Target, Lipoprotein involved with copper homeostasis and adhesion, from Bergeyella zoohelcum (possibly one domain of it): MKKMMLPIMVTTLLAVSCSKKEEHAPISTEENSEQLVVNEWQGTYEGIVPCASCEGIKKELTMNADNSYRMVSEYLGEKEAQFDEQGNVEWDATKKFGTFKDHKDTTNVSVFRFENGSAYLVSEVGDMEIKQEYKLTKK
Binder, the starting nanobody: DVQLQESGGGLVQAGGSLRLSCAASGSISSFIDMGWWRQAPGKEREFVARIAYDGTIRLADSVKGRFTISIDSAENTLALQMNRLKPEDTAVYYCFAEASISYWGQGTQVTVSS

Here is the predicted structure of the unmutated complex.
């Protein structure tokens, strides 16, 4: 269902935006904003990020229209190790950062900054430093 | 969110010993590897040691026979025992842990005087 943006269906006019009796502005605004960011960034992102003890970690992040995600991380080089994580994205207030907490292991948390069509792995929400070696590119 | 805290660094005379520890906020059993890198002033980071989930240990050639890496599951810590220290071991030592991403500590200074 589409949520409508009601910029200022201002207070005094309820009759306002609400000639029909079910105006419920507050909730609509937040839901519309989140769905817009989900629509903008849904898709599959891939890249290789740094690894302390291997040649790199290949990451494939898939973000779905229902705000769910799946992320597969594969260690490159001499180890065979793979993580398969799933959950829902938690968007920060600016809608520029998503927190990805694995439903099966809630200590397994990643944060990505979304900018210029790409996703950048960062240390925490609000991290303003973008590093190219942590970039996942949309497929 | 995993956090790593190193401790045990300091100043020691050549031939001496130090023991570094790295405390992890998450369960160590969830990591594939843990280990140490070091960086001397003006030099690139250098691998020191790692211990894998299956117990496999790897040491850099420059520290073999002198350094020992171990995990204390009860204390949820990684340790690096450094014996017969040399001035060229002087560096900041960084703990790392490998999971879905690599986690790093802030580093601890080790200074070996002649």
């Amino acid at each position: 269902m589409k949520k409508m943006m009601l910029p200022i269906m201002v207070t005094t006019l309820l009759a306002v935006s609400c000639s029909k009796k079910e105006e419920h502005a507050p909730i609509s605004t937040e839901e519309n904003s989140e769905q817009l960011v989900v629509n903008e960034w849904q898709g599959t992102y891939e890249g290789i990020v740094p690894c302390a003890s291997c040649e790199g970690i290949k990451k494939e992040l898939t973000m779905n229209a229902d705000n769910s995600y799946r992320m597969v991380s594969e260690y490159l080089g001499e180890k065979e190790a793979q993580f398969d994580e799933q959950g829902n994205v938690e968007w920060d207030a600016t809608k520029k950062f998503g927190t990805f907490k694995d439903h099966k292991d809630t200590t397994n948390v990643s944060v990505f900054r979304f900018e210029n069509g790409s996703a950048y792995l960062v240390s925490e929400v609000g991290d303003m430093e973008i590093k190219q070696e942590y970039k996942l590119t949309k497929k | 969110d995993v956090q790593l805290q190193e401790s045990g660094g300091g100043l020691v005379q050549a031939g001496g010993s130090l023991r570094l520890s790295c405390a992890a906020s998450g369960s160590i059993s969830s990591f594939i590897d843990m280990g140490w890198w070091r960086q001397a002033p003006g030099k690139e980071r250098e691998f020191v040691a790692r211990i894998a989930y299956d117990g496999t240990i790897r040491l850099a050639d420059s520290v073999k026979g002198r350094f020992t890496i171990s995990i204390d599951s009860a204390e949820n810590t990684l340790a690096l025992q450094m014996n017969r220290l040399k001035p060229e071991d002087t560096a900041v030592y960084y703990c790392f842990a490998e999971a879905s991403i690599s986690y790093w500590g802030q580093g601890t200074q080790v200074t070996v005087s002649s």

Numbering runs straight along each chain as shown, not by an antibody scheme.

The site on the target combines strands and loops. One loop, Pro50 to Cys54, is small and mostly uncharged. Nearby, Glu78, Lys79 and Glu80 bring charge, Tyr75 and Ala81 offer a surface to pack against, and Asp105 to Ser110 form a mostly polar edge. The starting nanobody meets the loop with Phe96, Glu98 and Ser102 from CDR3, and Tyr75 and Ala81 with Ile32 from CDR1.

No experiment has tested any of this: the structures and the effects alike are model predictions.

## Step 1: positions 32 and 100

Q: Is binding to the target preserved, improved, or reduced following alanine in place of Ile32 (CDR1) and threonine in place of Ser100 (CDR3)?

A: Reduced, by a large predicted margin, so the starting design stays. Ile32 packs against the target's Tyr75, Ala81 and Phe83, while Ser100 hydrogen-bonds with Lys59, Glu85 and Asn108. With both swaps the model can't place the binder reliably, so there are no new contacts to read. Alanine's smaller side chain may cover too little of the surface, but the pair isn't separated.

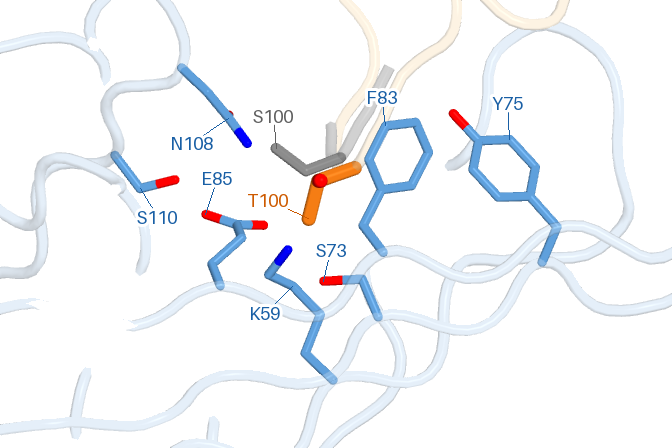
Threonine in place of Ser100, laid onto the earlier design's pose, with the old side chain gray, the new one orange and target residues including Lys59, Phe83, Glu85 and Asn108 blue. Here and below, any dashes link polar atoms that lie close in one sampled model; the text goes by what most predictions agree on, which may be fewer bonds.

## Step 2: position 100

Q: Does glutamine in place of Ser100 disrupt the binder's association with the target?

A: No, association is predicted to be essentially unaffected, and the swap isn't kept. The backbone hydrogen bond to the target's Lys59 survives. Glutamine packs against Glu85 and Asn108, where serine hydrogen-bonds with them, and the binder's Glu98 loses a hydrogen bond with Ser53. The longer side chain probably trades one kind of contact for another.

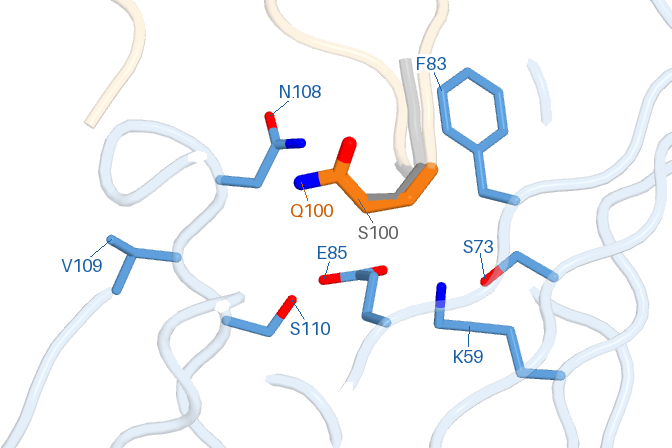
Glutamine in place of Ser100, near the target's Lys59, Phe83, Glu85 and Asn108.

## Step 3: positions 29 and 98

Q: Is aspartate in place of both Ser29 (CDR1) and Glu98 (CDR3) an upgrade?

A: Yes, a predicted upgrade, and both swaps join the working design. Position 29 has no steady target contact before or after. Glu98 hydrogen-bonds with Ala52, Ser53 and Tyr75 of the target; Asp98 keeps Ser53, still packs against Tyr75 and adds a salt bridge with Lys79. That charge pairing may help, though the two swaps are only tested together.

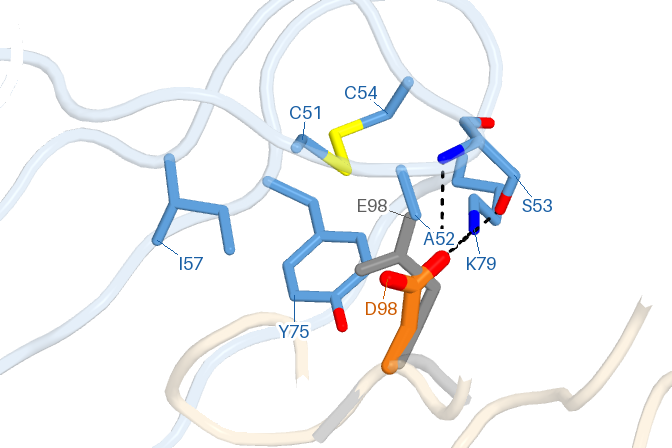
Aspartate in place of Glu98, near the target's Ala52, Ser53, Tyr75 and Lys79.

## Step 4: position 52

Q: Is binding to the target preserved, improved, or reduced following leucine in place of the binder's Ala52 (CDR2)?

A: Improved, the model predicts, and leucine is kept. The binder's Ala52 has no steady contact, whereas Leu52 lies against the target's Lys79. Around it, Arg50 gains a salt bridge with Glu78, and Asp33 exchanges a hydrogen bond with Ser53 for one with Tyr75. The likely reason is size: leucine reaches a surface that alanine doesn't.

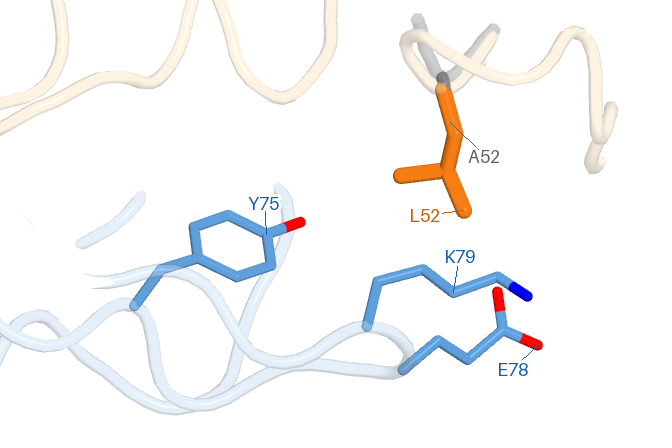
Leucine in place of the binder's Ala52, with the old binder laid onto the new pose, near the target's Tyr75, Glu78 and Lys79.

## Step 5: positions 98, 101 and 102

Q: Do tyrosine in place of Asp98, valine in place of Ile101 and phenylalanine in place of Ser102, all in CDR3, disrupt the binder's association with the target?

A: Yes, association is predicted to be badly disrupted, and none is kept. Asp98 and Ser102 both hydrogen-bond to the backbone of the target's Cys51–Ser53 stretch. Tyr98 turns to Ile57 and Lys59 instead, Phe102 only packs against the loop, and Val101 moves to Val122, Ser123 and Tyr134. The whole pose shifts, perhaps because two bulky aromatics crowd the loop.

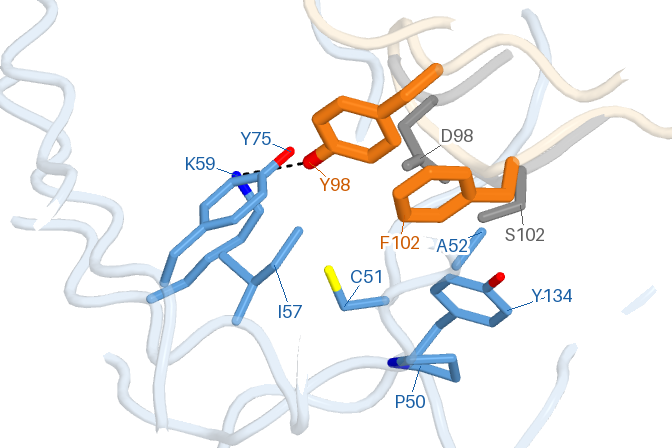
Tyrosine in place of Asp98 and phenylalanine in place of Ser102, with the old binder laid onto the new pose, near the target's Pro50, Ala52, Ile57 and Lys59.

## Step 6: positions 32, 33 and 99

Q: Are tyrosine in place of Ile32, alanine in place of Asp33 (both CDR1) and arginine in place of the binder's Ala99 (CDR3) an upgrade?

A: Yes, a predicted upgrade, and all three are kept. Tyr32 holds isoleucine's contacts with Tyr75, Ala81 and Phe83 and adds a hydrogen bond to the backbone of Lys79. Ala33 gives up aspartate's hydrogen bond with Tyr75. Arg99 forms a salt bridge with the target's Asp105, an opposite-charge pairing that may contribute. The pose shifts too, so no single swap can take the credit.

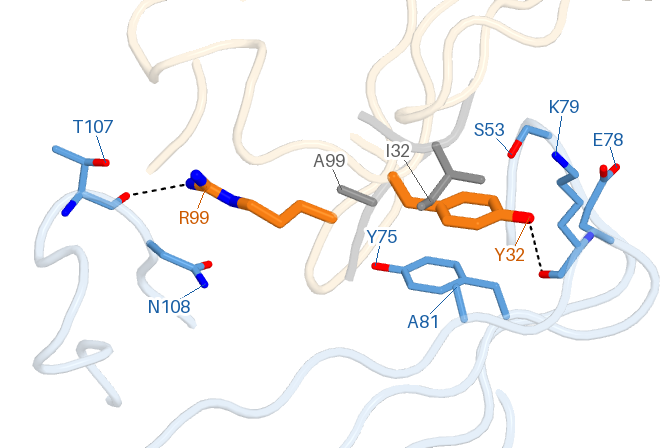
Tyrosine in place of Ile32 and arginine in place of the binder's Ala99, near the target's Tyr75, Lys79, Ala81 and Asn108.

## Step 7: positions 54 and 102

Q: Is binding to the target preserved, improved, or reduced following glutamine in place of Asp54 (CDR2) and threonine in place of Ser102 (CDR3)?

A: Reduced, according to the model, so neither is kept. Asp54 has a salt bridge with the target's Lys79, which Gln54 scarcely meets. Thr102 rests against Ala52 but loses serine's hydrogen bond to its backbone. Neutral glutamine can't replace the charge pairing, a plausible part of the loss.

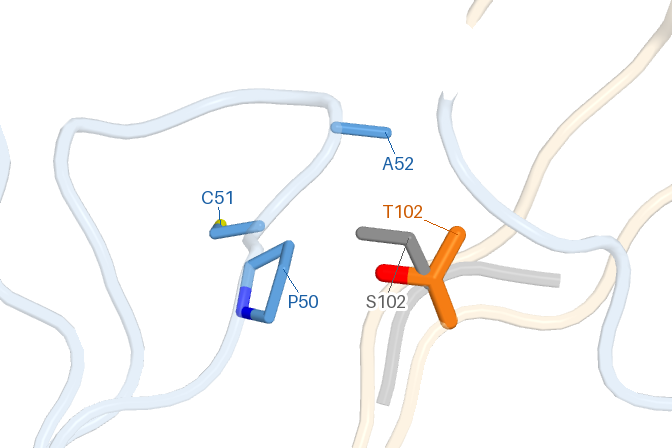
Threonine in place of Ser102, near the target's Pro50, Cys51 and Ala52.

## Step 8: position 32

Q: Does arginine in place of the binder's Tyr32 disrupt its association with the target?

A: Yes, association is predicted to be strongly disrupted, and tyrosine stays. Yet Arg32 keeps the same listed contacts, with Tyr75, Ala81, Phe83 and the backbone of Lys79. The one loss is elsewhere: Asp98's hydrogen bond to the backbone of Ala52. Placing a positive charge beside Lys79 may be unfavorable, but the contacts alone don't explain so large a drop.

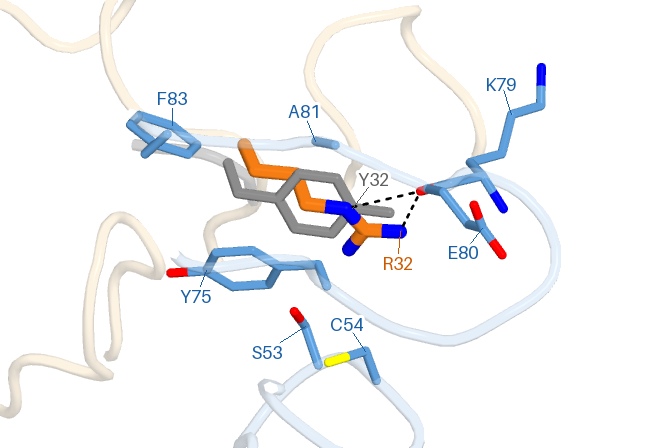
Arginine in place of the binder's Tyr32, near the target's Tyr75, Lys79, Ala81 and Phe83.

## Step 9: positions 52, 53 and 102

Q: Are tyrosine in place of Leu52, tryptophan in place of Tyr53 (both CDR2) and proline in place of Ser102 (CDR3) an upgrade?

A: No, a predicted downgrade, and the working design is unchanged. Tyr52 still packs against the target's Lys79, as leucine does, and Trp53 touches Lys79 as well as Ala81. Pro102 meets Pro50 but drops the hydrogen bond to the backbone of Ala52. Proline's side chain can't form that bond, which may outweigh the added contacts.

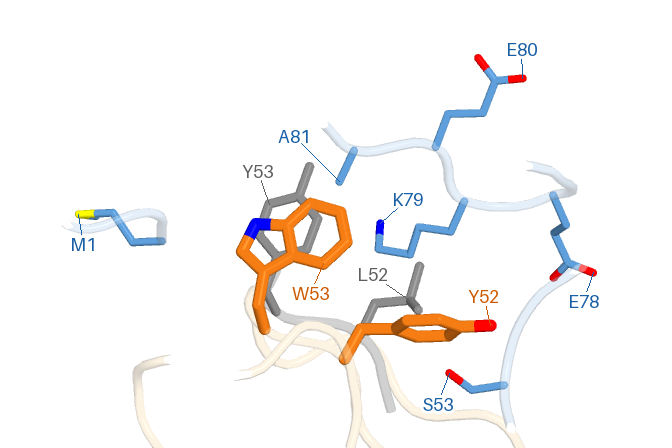
Tryptophan in place of the binder's Tyr53 and tyrosine in place of Leu52, near the target's Glu78, Lys79 and Ala81.

## Step 10: positions 32, 52 and 100

Q: Is binding to the target preserved, improved, or reduced following threonine in place of Tyr32, methionine in place of Leu52 and aspartate in place of Ser100?

A: Reduced, with a large predicted drop, so none is kept. Thr32 still touches Tyr75 and Phe83 but loses Ala81 and the backbone of Lys79. Met52 has only a slight contact with Lys79. Asp100 keeps the backbone hydrogen bond to Lys59, while Arg99 loses its salt bridge with Asp105. Threonine's smaller, non-aromatic side chain may be one cause among several.

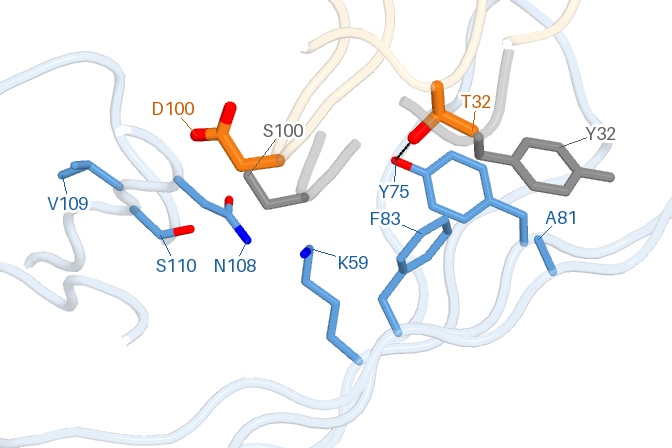
Aspartate in place of Ser100 and threonine in place of the binder's Tyr32, near the target's Lys59, Tyr75, Ala81 and Phe83.

## Step 11: positions 56 and 102

Q: Does isoleucine in place of both Thr56 (CDR2) and Ser102 (CDR3) disrupt the binder's association with the target?

A: Yes, association is predicted to be severely disrupted, and both swaps are dropped. Position 56 only grazes the target's Lys79 either way. Ile102 packs against Pro50, Cys51 and Ala52, but serine's hydrogen bond to the backbone of Ala52 is gone. Isoleucine has no polar group to restore it, a likely contributor.

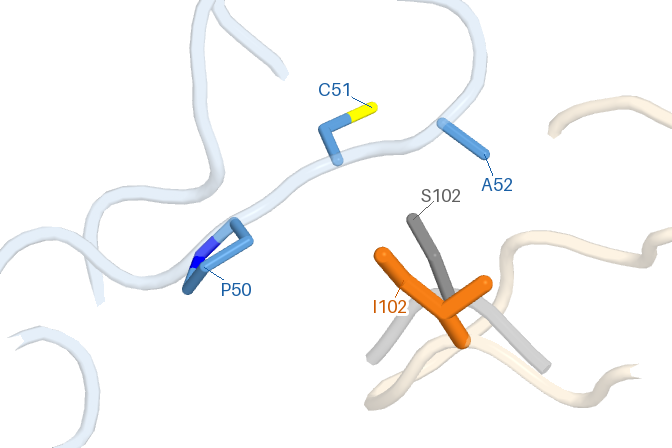
Isoleucine in place of Ser102, near the target's Pro50, Cys51 and Ala52.

## Step 12: positions 54, 96 and 100

Q: Are arginine in place of Asp54, tryptophan in place of Phe96 and glycine in place of Ser100 an upgrade?

A: No, a steep predicted downgrade, and none is kept. Arg54 has no steady contact where aspartate pairs with the target's Lys79; two positive charges would be expected to repel. Trp96 still packs against Ala52 and Ser53. Gly100 loses the backbone hydrogen bond to Lys59. The pose also shifts, so the blame can't be divided.

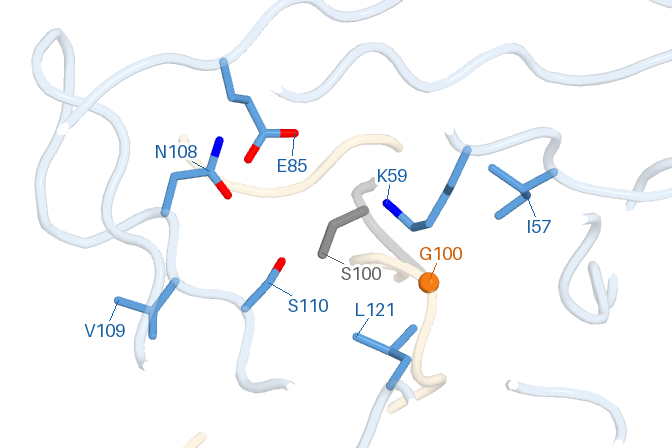
Glycine in place of Ser100, near the target's Ile57, Lys59, Val109 and Leu121.

## Step 13: positions 54, 101 and 103

Q: Is binding to the target preserved, improved, or reduced following leucine in place of Asp54, histidine in place of Ile101 and arginine in place of Tyr103 (CDR3)?

A: Preserved, more or less, in the model's estimate, and the working design stays as it is. Leu54 loses the salt bridge with the target's Lys79. His101 still packs against Leu121 and hydrogen-bonds with Ser110, while Arg103 hydrogen-bonds with Asn108 and the backbone of Val109. The new polar contacts may offset the lost charge pair.

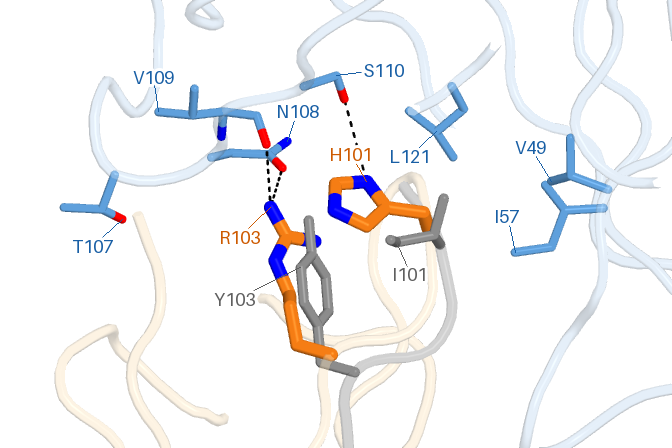
Histidine in place of Ile101 and arginine in place of Tyr103, near the target's Asn108, Val109, Ser110 and Leu121.

## Step 14: positions 56, 100 and 101

Q: Do serine in place of Thr56, glutamine in place of Ser100 and methionine in place of Ile101 disrupt the binder's association with the target?

A: No, association is predicted to be promoted, and all three are kept. Ser56 only grazes Lys79, as threonine does. Gln100 keeps the backbone hydrogen bond to the target's Lys59, and its side chain adds hydrogen bonds with Lys59, Glu85, Asn108 and Ser110. Met101 reaches Tyr134 as well as Leu121. Glutamine's longer polar side chain may suit this polar edge, though the gain belongs to the set.

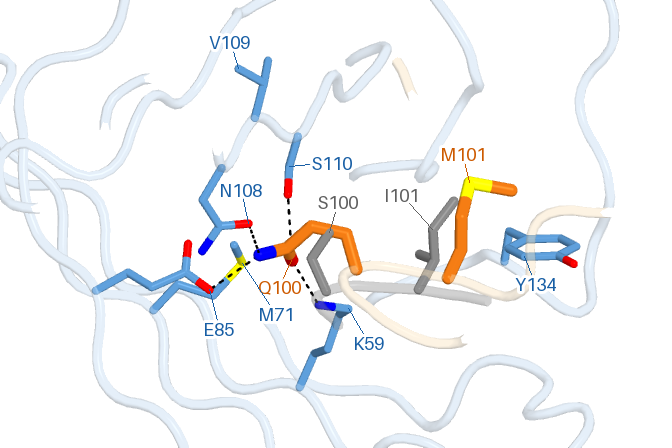
Glutamine in place of Ser100 and methionine in place of Ile101, near the target's Lys59, Glu85, Asn108, Ser110 and Tyr134.

## Step 15: positions 32, 50 and 58

Q: Are serine in place of Tyr32, lysine in place of Arg50 and serine in place of Arg58 (both CDR2) an upgrade?

A: No, a predicted downgrade, and the working design is unchanged. Ser32 keeps only Tyr75. Arg50 and Arg58 both form salt bridges with the target's Glu78; Lys50 hydrogen-bonds to the backbone of Ser53 instead, and Ser58 has no steady contact. Leaving Glu78 without a charged partner may explain part of the loss.

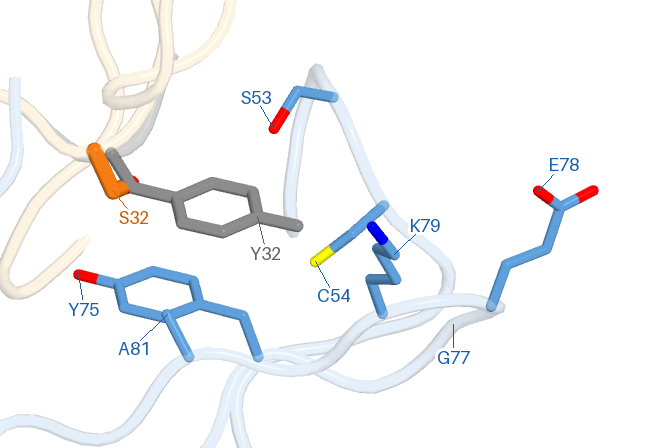
Serine in place of the binder's Tyr32, near the target's Tyr75, Glu78, Lys79 and Ala81.

## Step 16: positions 99 and 101

Q: Is binding to the target preserved, improved, or reduced following serine in place of Arg99 and tryptophan in place of Met101?

A: Reduced, the model predicts, so both swaps are dropped. Trp101 spreads over Leu121, Val122, Ser123 and Tyr134, more than methionine touches. Ser99 keeps the backbone hydrogen bond to Tyr75 but loses the contacts with Asp105 and Asn108. Uncharged serine can't pair with Asp105, which may matter more than the wider packing.

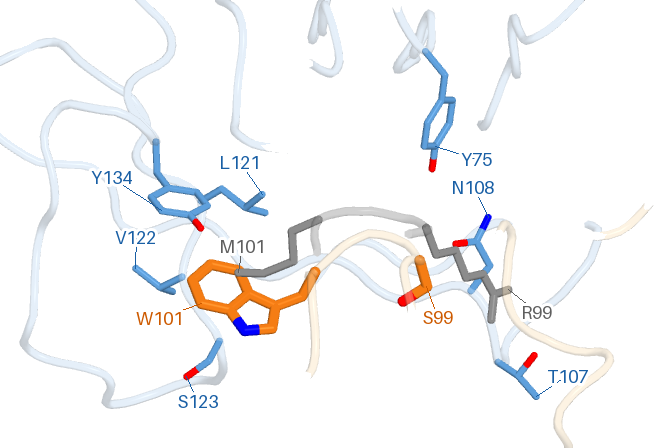
Tryptophan in place of Met101 and serine in place of Arg99, near the target's Tyr75, Asn108, Leu121 and Tyr134.

## Step 17: positions 33, 99 and 102

Q: Do glycine in place of the binder's Ala33, aspartate in place of Arg99 and histidine in place of Ser102 disrupt its association with the target?

A: Yes, association is predicted to be heavily disrupted, and none is kept. Gly33 grazes Ser53 just as alanine does. Asp99 has only slight contact with Tyr75 and Asn108. His102 hydrogen-bonds with Tyr134 and the backbone of Pro50, but not with Ala52. A negative charge near the target's Asp105 is a probable handicap.

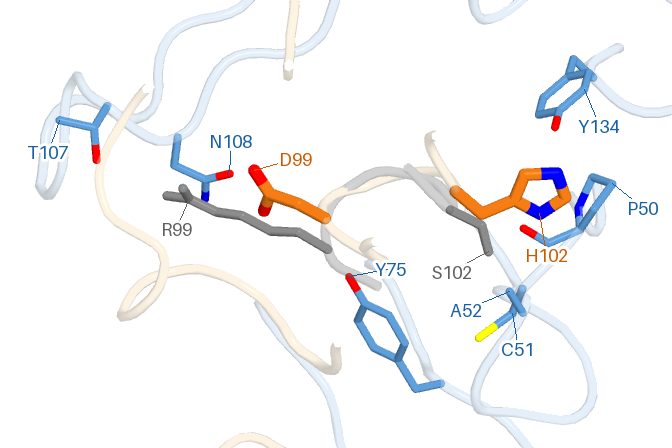
Histidine in place of Ser102 and aspartate in place of Arg99, near the target's Pro50, Ala52, Asn108 and Tyr134.

## Step 18: positions 50, 53 and 96

Q: Are histidine in place of Arg50, leucine in place of Tyr53 and tryptophan in place of Phe96 an upgrade?

A: No, a large predicted downgrade, and the working design stands. His50 loses the salt bridge with the target's Glu78. Leu53 moves from Ala81 to Phe83, and Trp96 keeps phenylalanine's contacts with Ala52 and Ser53. The framework's Trp37 also loses its hydrogen bond to the backbone of Ala52. The missing charge pair may contribute, but the three swaps aren't separated.

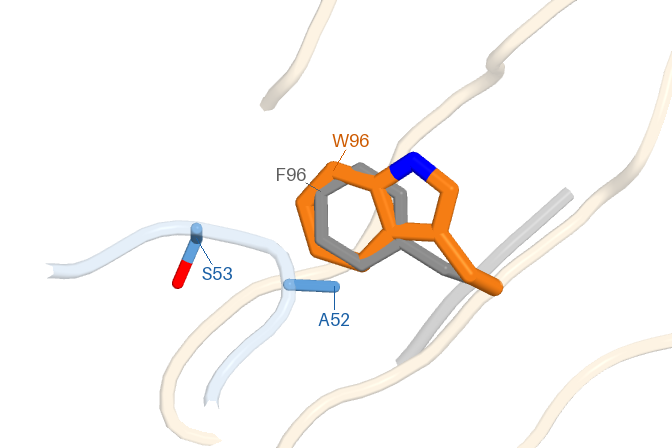
Tryptophan in place of Phe96, near the target's Ala52 and Ser53.

## What this target wants from a binder

The best design overall is the one reached at step 14, predicted to bind far better than the start.

Binder, the final nanobody: DVQLQESGGGLVQAGGSLRLSCAASGSIDSFYAMGWWRQAPGKEREFVARILYDGSIRLADSVKGRFTISIDSAENTLALQMNRLKPEDTAVYYCFADRQMSYWGQGTQVTVSS

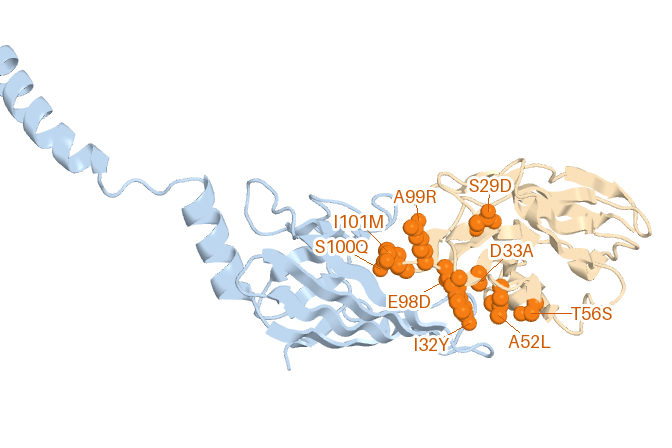
The whole final complex, with the target pale blue, the binder pale orange and the side chains that differ from the start shown as orange spheres.

For the small loop from Pro50 to Cys54, the predictions favor short polar side chains that hydrogen-bond to its backbone: Asp98 and Ser102. Five replacements at position 102 all sit in losing sets, even when they add packing, though none is tested alone. Phe96 suits the same loop; tryptophan keeps its contacts but appears only in losing sets.

Around Tyr75 and Lys79, they favor Tyr32 and Leu52. Arginine at 32 loses clearly by itself, and leucine at 52 gains by itself.

Charge should be matched: Arg50 and Arg58 to Glu78, Arg99 to Asp105, and Asp54 to Lys79. The case for Asp54 is weaker, since a set with leucine there holds level. Along the polar edge, Gln100 looks useful in company, but is neutral alone in the earlier design, and Met101 adds packing beside it.

What the predictions advise against is positive charge beside Lys79, negative charge near Asp105, and bulk at position 102 that costs its hydrogen bond to Ala52.